Mutations in a minibinder designed against a nickel superoxide dismutase maturation protease

The target is the nickel-type superoxide dismutase maturation protease from Cyanophyceae.

Target sequence: MSQLPDAGWQEYGYWLLRQRRLFQVVGASMQPTLNPGDRVLASCKSPDVLLQPGDLVIAQHPFKPNLRLIKRVSEIFYDGGCYLTSDNVSDPTAQDSRSFGIVGQDLIVGQVTSVFYRVS

Starting binder sequence: MKKRIKIKDYDPLGILVEAIVELEDLKSKSGLRKVFVLELPKGSESIRMYFLAEHILKRSVEEVVKNTMKNFPEGFISEETLRKIVKAMKELAK

Predicted starting complex, target first:
């Protein structure tokens, strides 16, 4: 399922119990799913165990150590590696697996579970 | 059966690079997927990158090169070397 729900009471509870981390969206690569400035909650404990195609993840860029990306999982390989794509088909600057390839599970920071705050 | 092509070229610092490109089947949750495996030497190690073959083959050589170059830090690889690599990928799939 590719739709990302707004955070409900269960997600707020997980956030208060430190079972979710808050991240802010930068850039347009995941539009229309996520807009610049949106804030999301992510589960960062063993997230690669539960990943499925269509999930949203936060991943470390393989070649830019100070850059984290929010991307959609297109494929999950047997070793846990993820092929990541961008929802914004009109963004020619998007950086994802079409340019840096499969991302190892050690570079998956967390699975995005809900939208905490939407700009607009 | 593996097929492979070796590319010999020079990085932006003038050091010889011997890149290896292979086409393999990798298991994913959706079944076997054809994947280009790119091995790039870096000092005493090598870096491996895995690309879904269909995504490489759907785009022109120049589209792949320009898209891929912008993800690398400056000085990581030359456009000319990457162009040779992408051409080798497309040749492997013939």
């Amino acid at each position: 399922m590719s739709q990302l729900p707004d955070a409900g009471w269960q997600e707020y509870g997980y956030w208060l119990l430190r079972q979710r981390r808050l991240f802010q969206v930068v850039g347009a690569s995941m539009q229309p799913t996520l807009n610049p400035g949106d804030r999301v909650l992510a589960s960062c404990k063993s997230p690669d165990v539960l990943l499925q195609p269509g999930d949203l993840v936060i991943a470390q860029h393989p070649f830019k150590p100070n850059l984290r990306l929010i991307k959609r999982v297109s494929e999950i390989f047997y070793d846990g590696g993820c092929y990541l794509t961008s929802d914004n088909v009109s963004d020619p600057t998007a950086q994802d697996s079409r340019s840096f390839g499969i991302v190892g599970q050690d570079l998956i920071v967390g699975q995005v579970t809900s939208v905490f705050y939407r700009v607009s | 059966m593996k097929k492979r092509i070796k590319i010999k070229d020079y990085d932006p610092l003038g050091i010889l690079v011997e890149a290896i490109v292979e086409l393999e089947d990798l298991k994913s949750k959706s079944g076997l997927r054809k994947v280009f495996v790119l091995e790039l030497p870096k000092g005493s190690e090598s870096i491996r990158m895995y690309f879904l073959a269909e995504h490489i083959l759907k785009r022109s050589v120049e589209e792949v090169v320009k898209n891929t170059m912008k993800n690398f830090p400056e000085g990581f690889i030359s456009e000319e070397t990457l162009r040779k690599i992408v051409k080798a990928m497309k040749e492997l799939a013939k």

Every structure and effect described here is a computed prediction, not a measurement.

The first trial, N67Q in the binder's second helix, is predicted to leave binding about the same. Asparagine only grazes the target's P92 and S99, and glutamine, the same amide on a longer chain, does likewise. Binder I47 gains a contact with target F63, but the starting design stays in place.

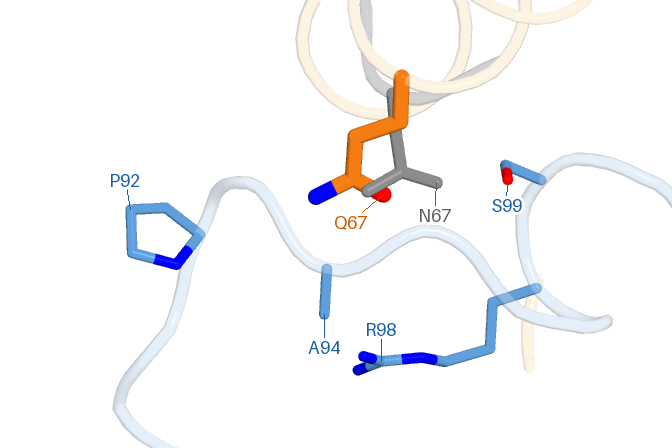
N67Q near target P92, A94, R98 and S99, with the old side chain gray, the new one orange and the target's residues blue. Throughout, dashed lines are the polar contacts of just the one model drawn; the discussion ignores those that don't recur across predictions.

The second trial combines K27L and V35G, on the binder's second and third strands, and is expected to reduce affinity greatly. Beforehand, K27 lies against target Y78 and pairs with its backbone, while V35 rests on target F77. The variant has no reliable bound structure, so its contacts cannot be compared. Glycine removes a side chain and tends to destabilize strands, but either mutation could be responsible.

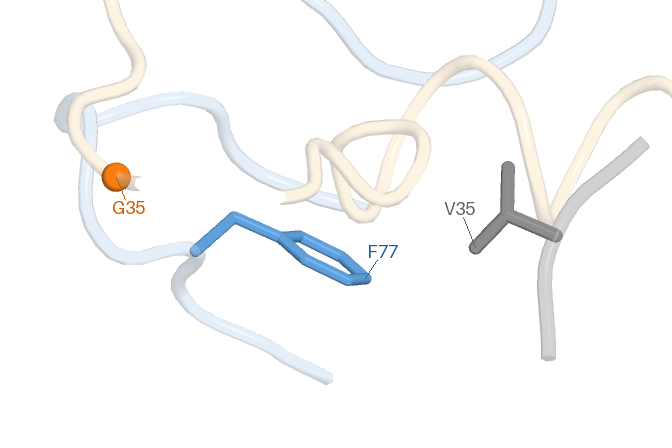
V35G beside target F77, with the variant laid onto the earlier design's pose.

In the third trial, Y50M on the fourth strand is predicted to improve binding. Both tyrosine and methionine form a backbone hydrogen bond with target I102 and pack against it. A flexible, nonpolar chain may fit the branched isoleucine better than a rigid ring does. Binder I47 also reaches target F63, although that contact brought no benefit in the first trial. Y50M is carried forward in the best design so far.

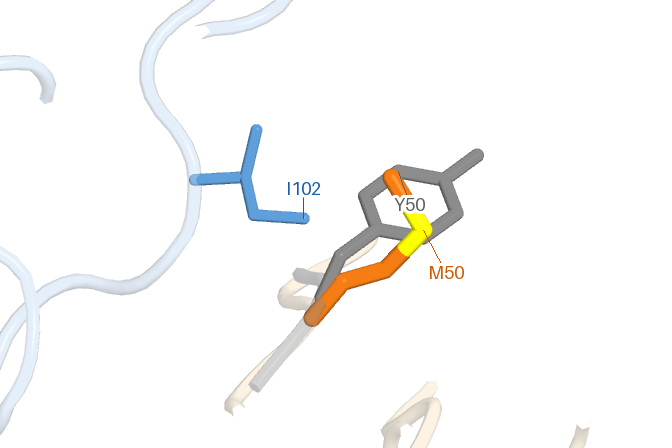
Y50M beside target I102.

The fourth trial pairs F51Y, on the fourth strand, with F72Y, in a loop, and is predicted to impair binding. F51 lies along target R98, S99, F100 and G101, and tyrosine keeps all but R98. Position 72 stays against target F63, but binder I47 and N71 lose that ring, and binder M49 loses target F100. The added hydroxyls may disturb this largely nonpolar packing, though their effects cannot be separated.

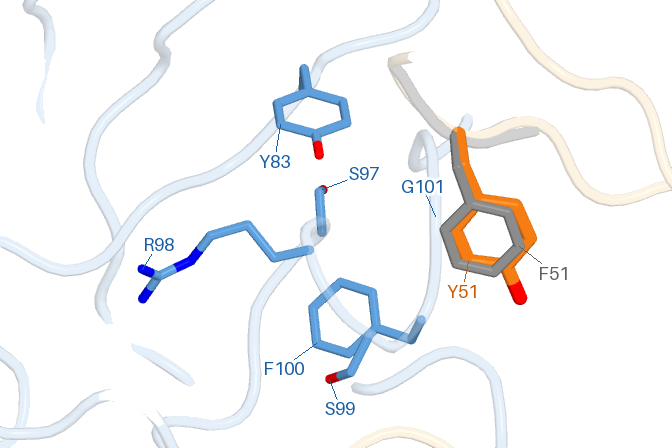
F51Y among target Y83 and S97 to G101.

Little change in affinity is expected from the fifth trial, L52I with K70Y. On the fourth strand, L52 packs against target Y83, and the similarly sized isoleucine also touches target E75 and F77. Position 70, in the second helix, bonds to target K64 through its backbone, which tyrosine does as well as lysine. The extra contacts bring no evident gain, and neither mutation is kept.

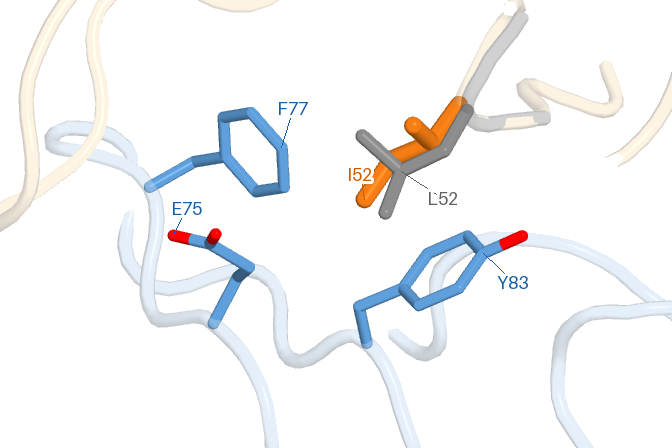
L52I with target E75, F77 and Y83.

S30E and M50H, the sixth trial, are expected to reduce affinity. The loop residue S30 hydrogen-bonds to target E75, whereas glutamate puts a second negative charge beside it. Histidine at 50 retains the backbone bond and packing with target I102, but offers it a more polar surface. Charge repulsion is a plausible cause, although the histidine may contribute.

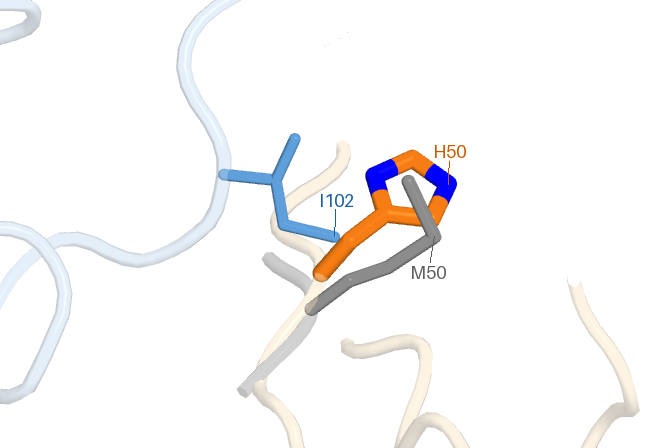
M50H beside target I102.

The seventh trial, S28I in the same binder loop, is predicted to impair binding severely. Serine hydrogen-bonds to target E75 and touches target F77; isoleucine packs against both but has no hydroxyl to offer. Binder K29 also loses its bond to the backbone of target L51, and binder R33 stops packing on E75 and F77. In this design, the bulkier side chain seems to unsettle its neighbors as well as removing a bond.

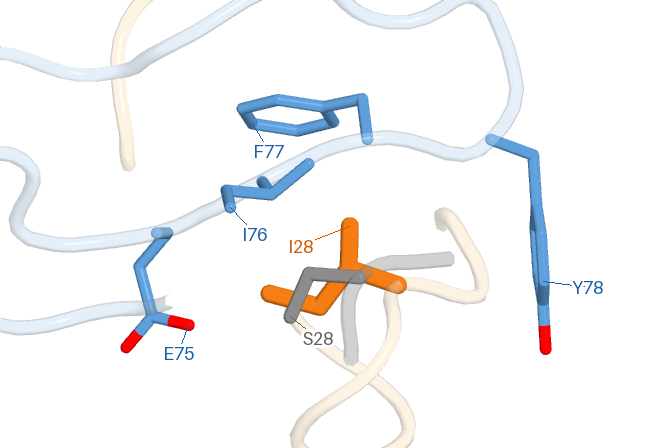
S28I alongside target E75, I76, F77 and Y78.

With F51H and N67H, the eighth trial is expected to reduce affinity sharply. Histidine at 51 forms hydrogen bonds to the backbone of target S99 and G101, but of phenylalanine's packing partners it keeps only G101. At 67, histidine retains asparagine's bond to the backbone of target P92, adds one to A94, and touches T93, R98 and S99. The new polar contacts may be poor compensation for the phenyl ring's broad packing, though neither mutation is tested alone.

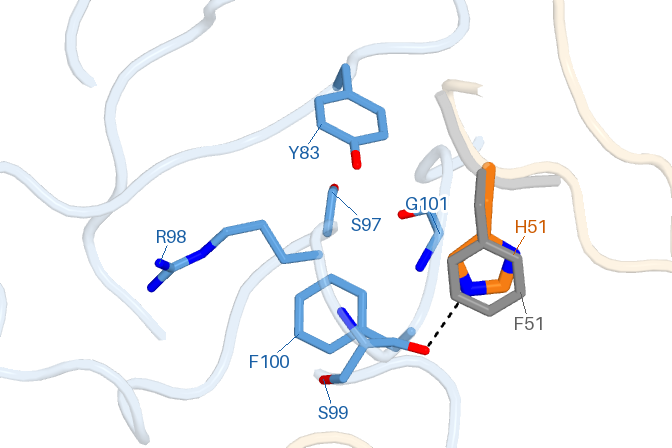
F51H among target Y83 and S97 to G101.

In the ninth trial, L52Y is predicted to impair binding greatly. Tyrosine keeps leucine's packing on target Y83, bonds to it through the backbone, touches target E75 and hydrogen-bonds to target S74. Meanwhile, binder K27 loses its backbone pairing with target Y78, and binder R33 its packing on E75 and F77. The ring is probably too large for a site that accepts leucine or isoleucine, making its own contacts at the expense of others.

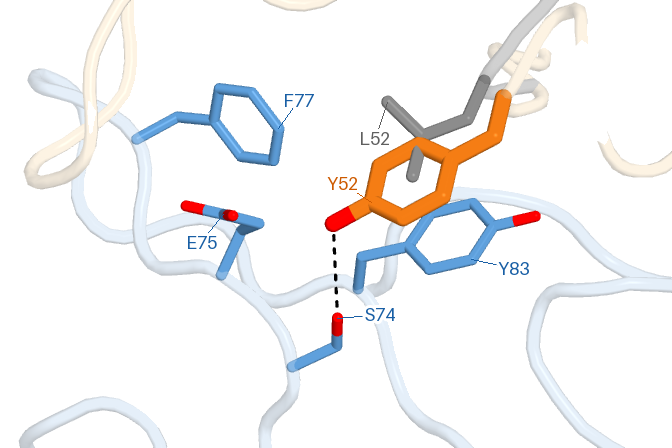
L52Y with target S74, E75, F77 and Y83.

The tenth trial combines R33K, on the third strand, with T68I, in the second helix, and is expected to enhance affinity. Lysine keeps arginine's salt bridge to target E75 and its contact with F77, but no longer packs against E75. Isoleucine, like threonine, only brushes target R98 and S99. Nearby, binder N67 gains contacts with those two residues and binder K70 bonds to the backbone of target P92, while binder H55 and R59 lose hydrogen bonds to target Y83 and R98, respectively. The helix may sit more favorably, but the gain cannot be assigned to one mutation. Both join Y50M in the best design so far.

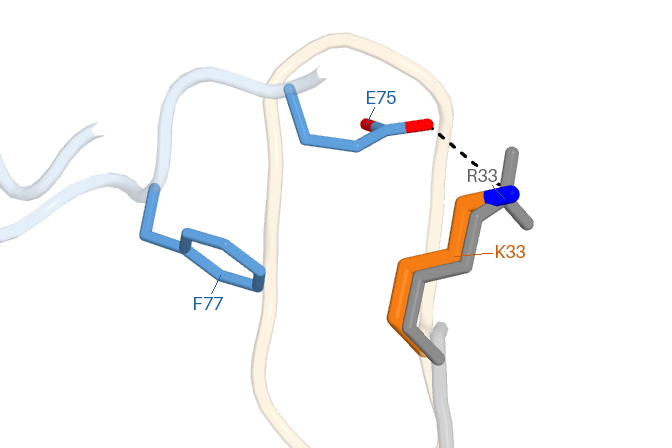
R33K beside target E75 and F77.

K29L with K70F, the eleventh trial, is predicted to make little difference to binding. Leucine at loop position 29 loses lysine's bond to the backbone of target L51, preserves the backbone pairing and packing with I76, and adds contact with Y78. Phenylalanine at 70 keeps the backbone bond to target K64, exchanging hydrogen bonds to target P92 and A94 for packing on T93 and Q95. Polar losses and nonpolar gains may roughly cancel, and the pair is not retained.

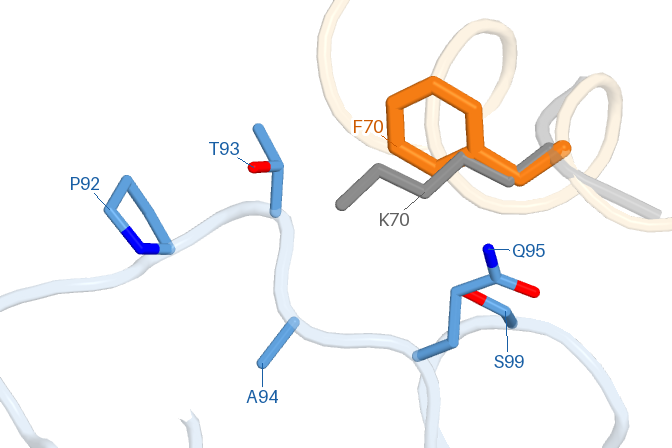
K70F near target P92, T93, A94, Q95 and S99.

A large reduction in affinity is expected in the twelfth trial, which combines L52Y and F72H. Tyrosine still packs on target Y83 but lacks the backbone bond that leucine now makes there, and histidine remains against target F63. Binder K33 loses its salt bridge to target E75, and binder M49 its contact with target F100. Since L52Y alone was very unfavorable earlier, it may account for much of this result.

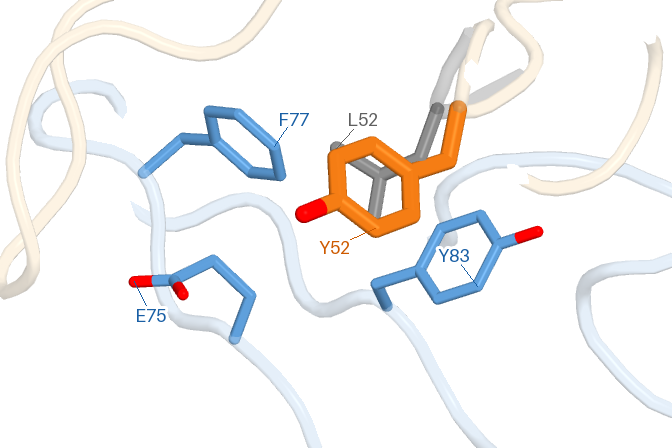
L52Y with target E75, F77 and Y83.

The thirteenth trial, R59K in a binder loop, is predicted to leave binding essentially unchanged. Arginine packs against target R98 despite their like charges. Lysine gives up the packing and keeps the positive charge nearby, which suggests that this packing contributes little. R59 stays.

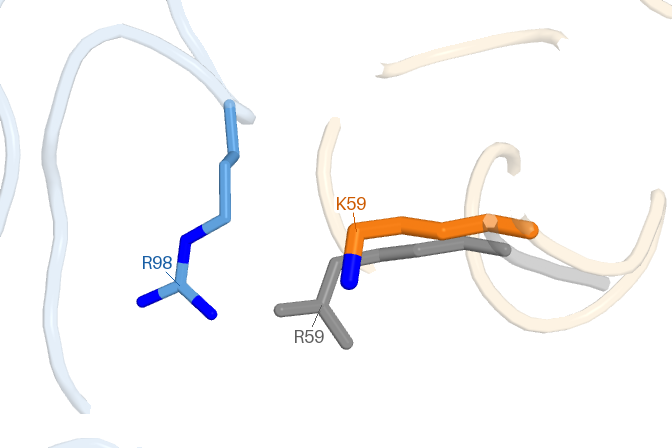
R59K near target R98.

In the fourteenth trial, L26R and V35Y together are predicted to impair binding. On the second strand, arginine trades leucine's packing on target F77 for a salt bridge to target D79. At 35, where valine now scarcely reaches F77, tyrosine touches target F77, Y83 and I102. However, binder K33 loses F77, and binder K27 its backbone pairing with target Y78. Either larger side chain could be displacing the strand edge.

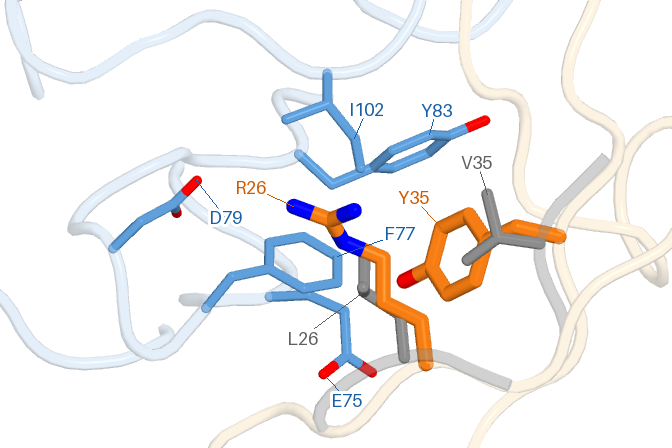
V35Y and L26R with target E75, F77, D79, Y83 and I102.

F72L, the fifteenth trial, is expected to reduce affinity. Phenylalanine packs against target F63, whereas leucine finds no stable partner. Binder N71 gains contacts with target H61, but binder N67 loses target R98 and binder K70 its bond to target A94. Nonpolar character alone appears insufficient here, perhaps because leucine lacks the reach and flat face of the ring.

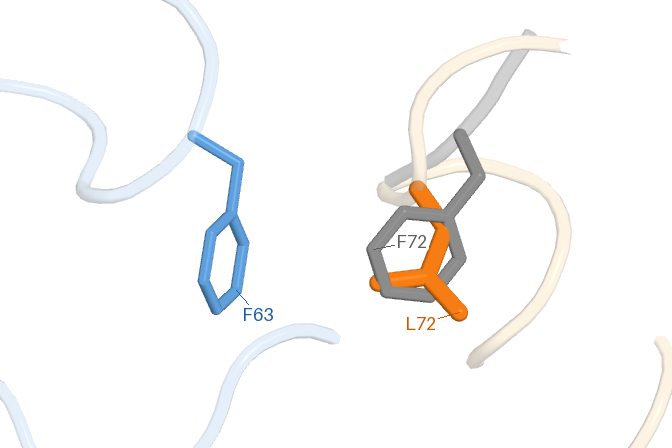
F72L near target F63.

The sixteenth trial combines S28I and N67H and is expected to leave affinity about the same. Isoleucine again loses the hydrogen bond to target E75 while touching F77. Histidine matches asparagine's packing on target R98 and backbone bond to S99. Binder K29 loses its contacts with target L51 and I76, and binder L52 gains target F77. These contacts do not explain why S28I is tolerated here; N67H or the intervening R33K and T68I may offset it. Neither new mutation is kept.

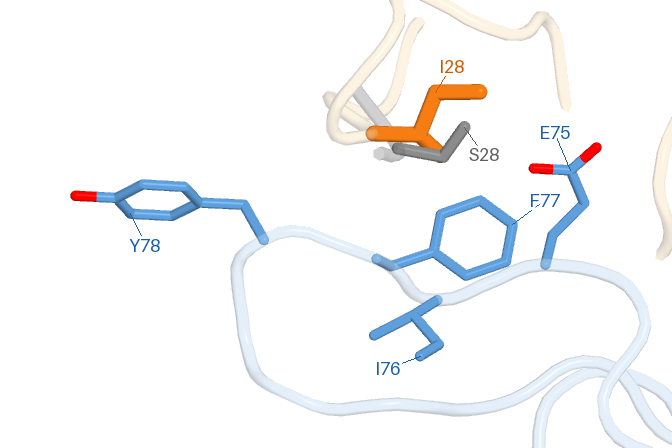
S28I alongside target E75, I76, F77 and Y78.

The best design overall carries R33K, Y50M and T68I. It has a confidently modelled interface and is predicted to bind far better than the starting design.

Final binder sequence: MKKRIKIKDYDPLGILVEAIVELEDLKSKSGLKKVFVLELPKGSESIRMMFLAEHILKRSVEEVVKNIMKNFPEGFISEETLRKIVKAMKELAK

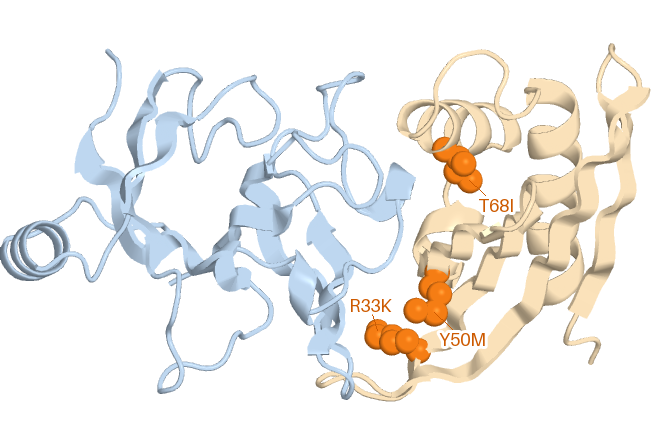
The whole final complex, with the target pale blue, the binder pale orange and the side chains that differ from the start as orange spheres.

The predictions favor a binder that pairs its backbone with the target in two places: positions 27 and 29 with target Y78 and I76, and position 50 with target I102, where methionine is preferred to tyrosine. Around target E75, they favor a positive residue at 33 and small hydrogen-bonding serines at 28 and 30, although the need for S28 depends on the surrounding sequence. Binder L26 covers target F77, and position 52 suits leucine or isoleucine against target Y83. Phenylalanine is the favored residue at 51, along target R98 to G101, and at 72, against target F63. Positions 59, 67 and 70 appear more tolerant.

The clearest things to avoid are tyrosine at 52 and leucine at 72. Evidence from paired mutations also argues against a negative charge at 30, polar rings at 51, and glycine or tyrosine at 35. Throughout, added contacts are a poor guide to predicted affinity when they cost existing backbone pairing or packing.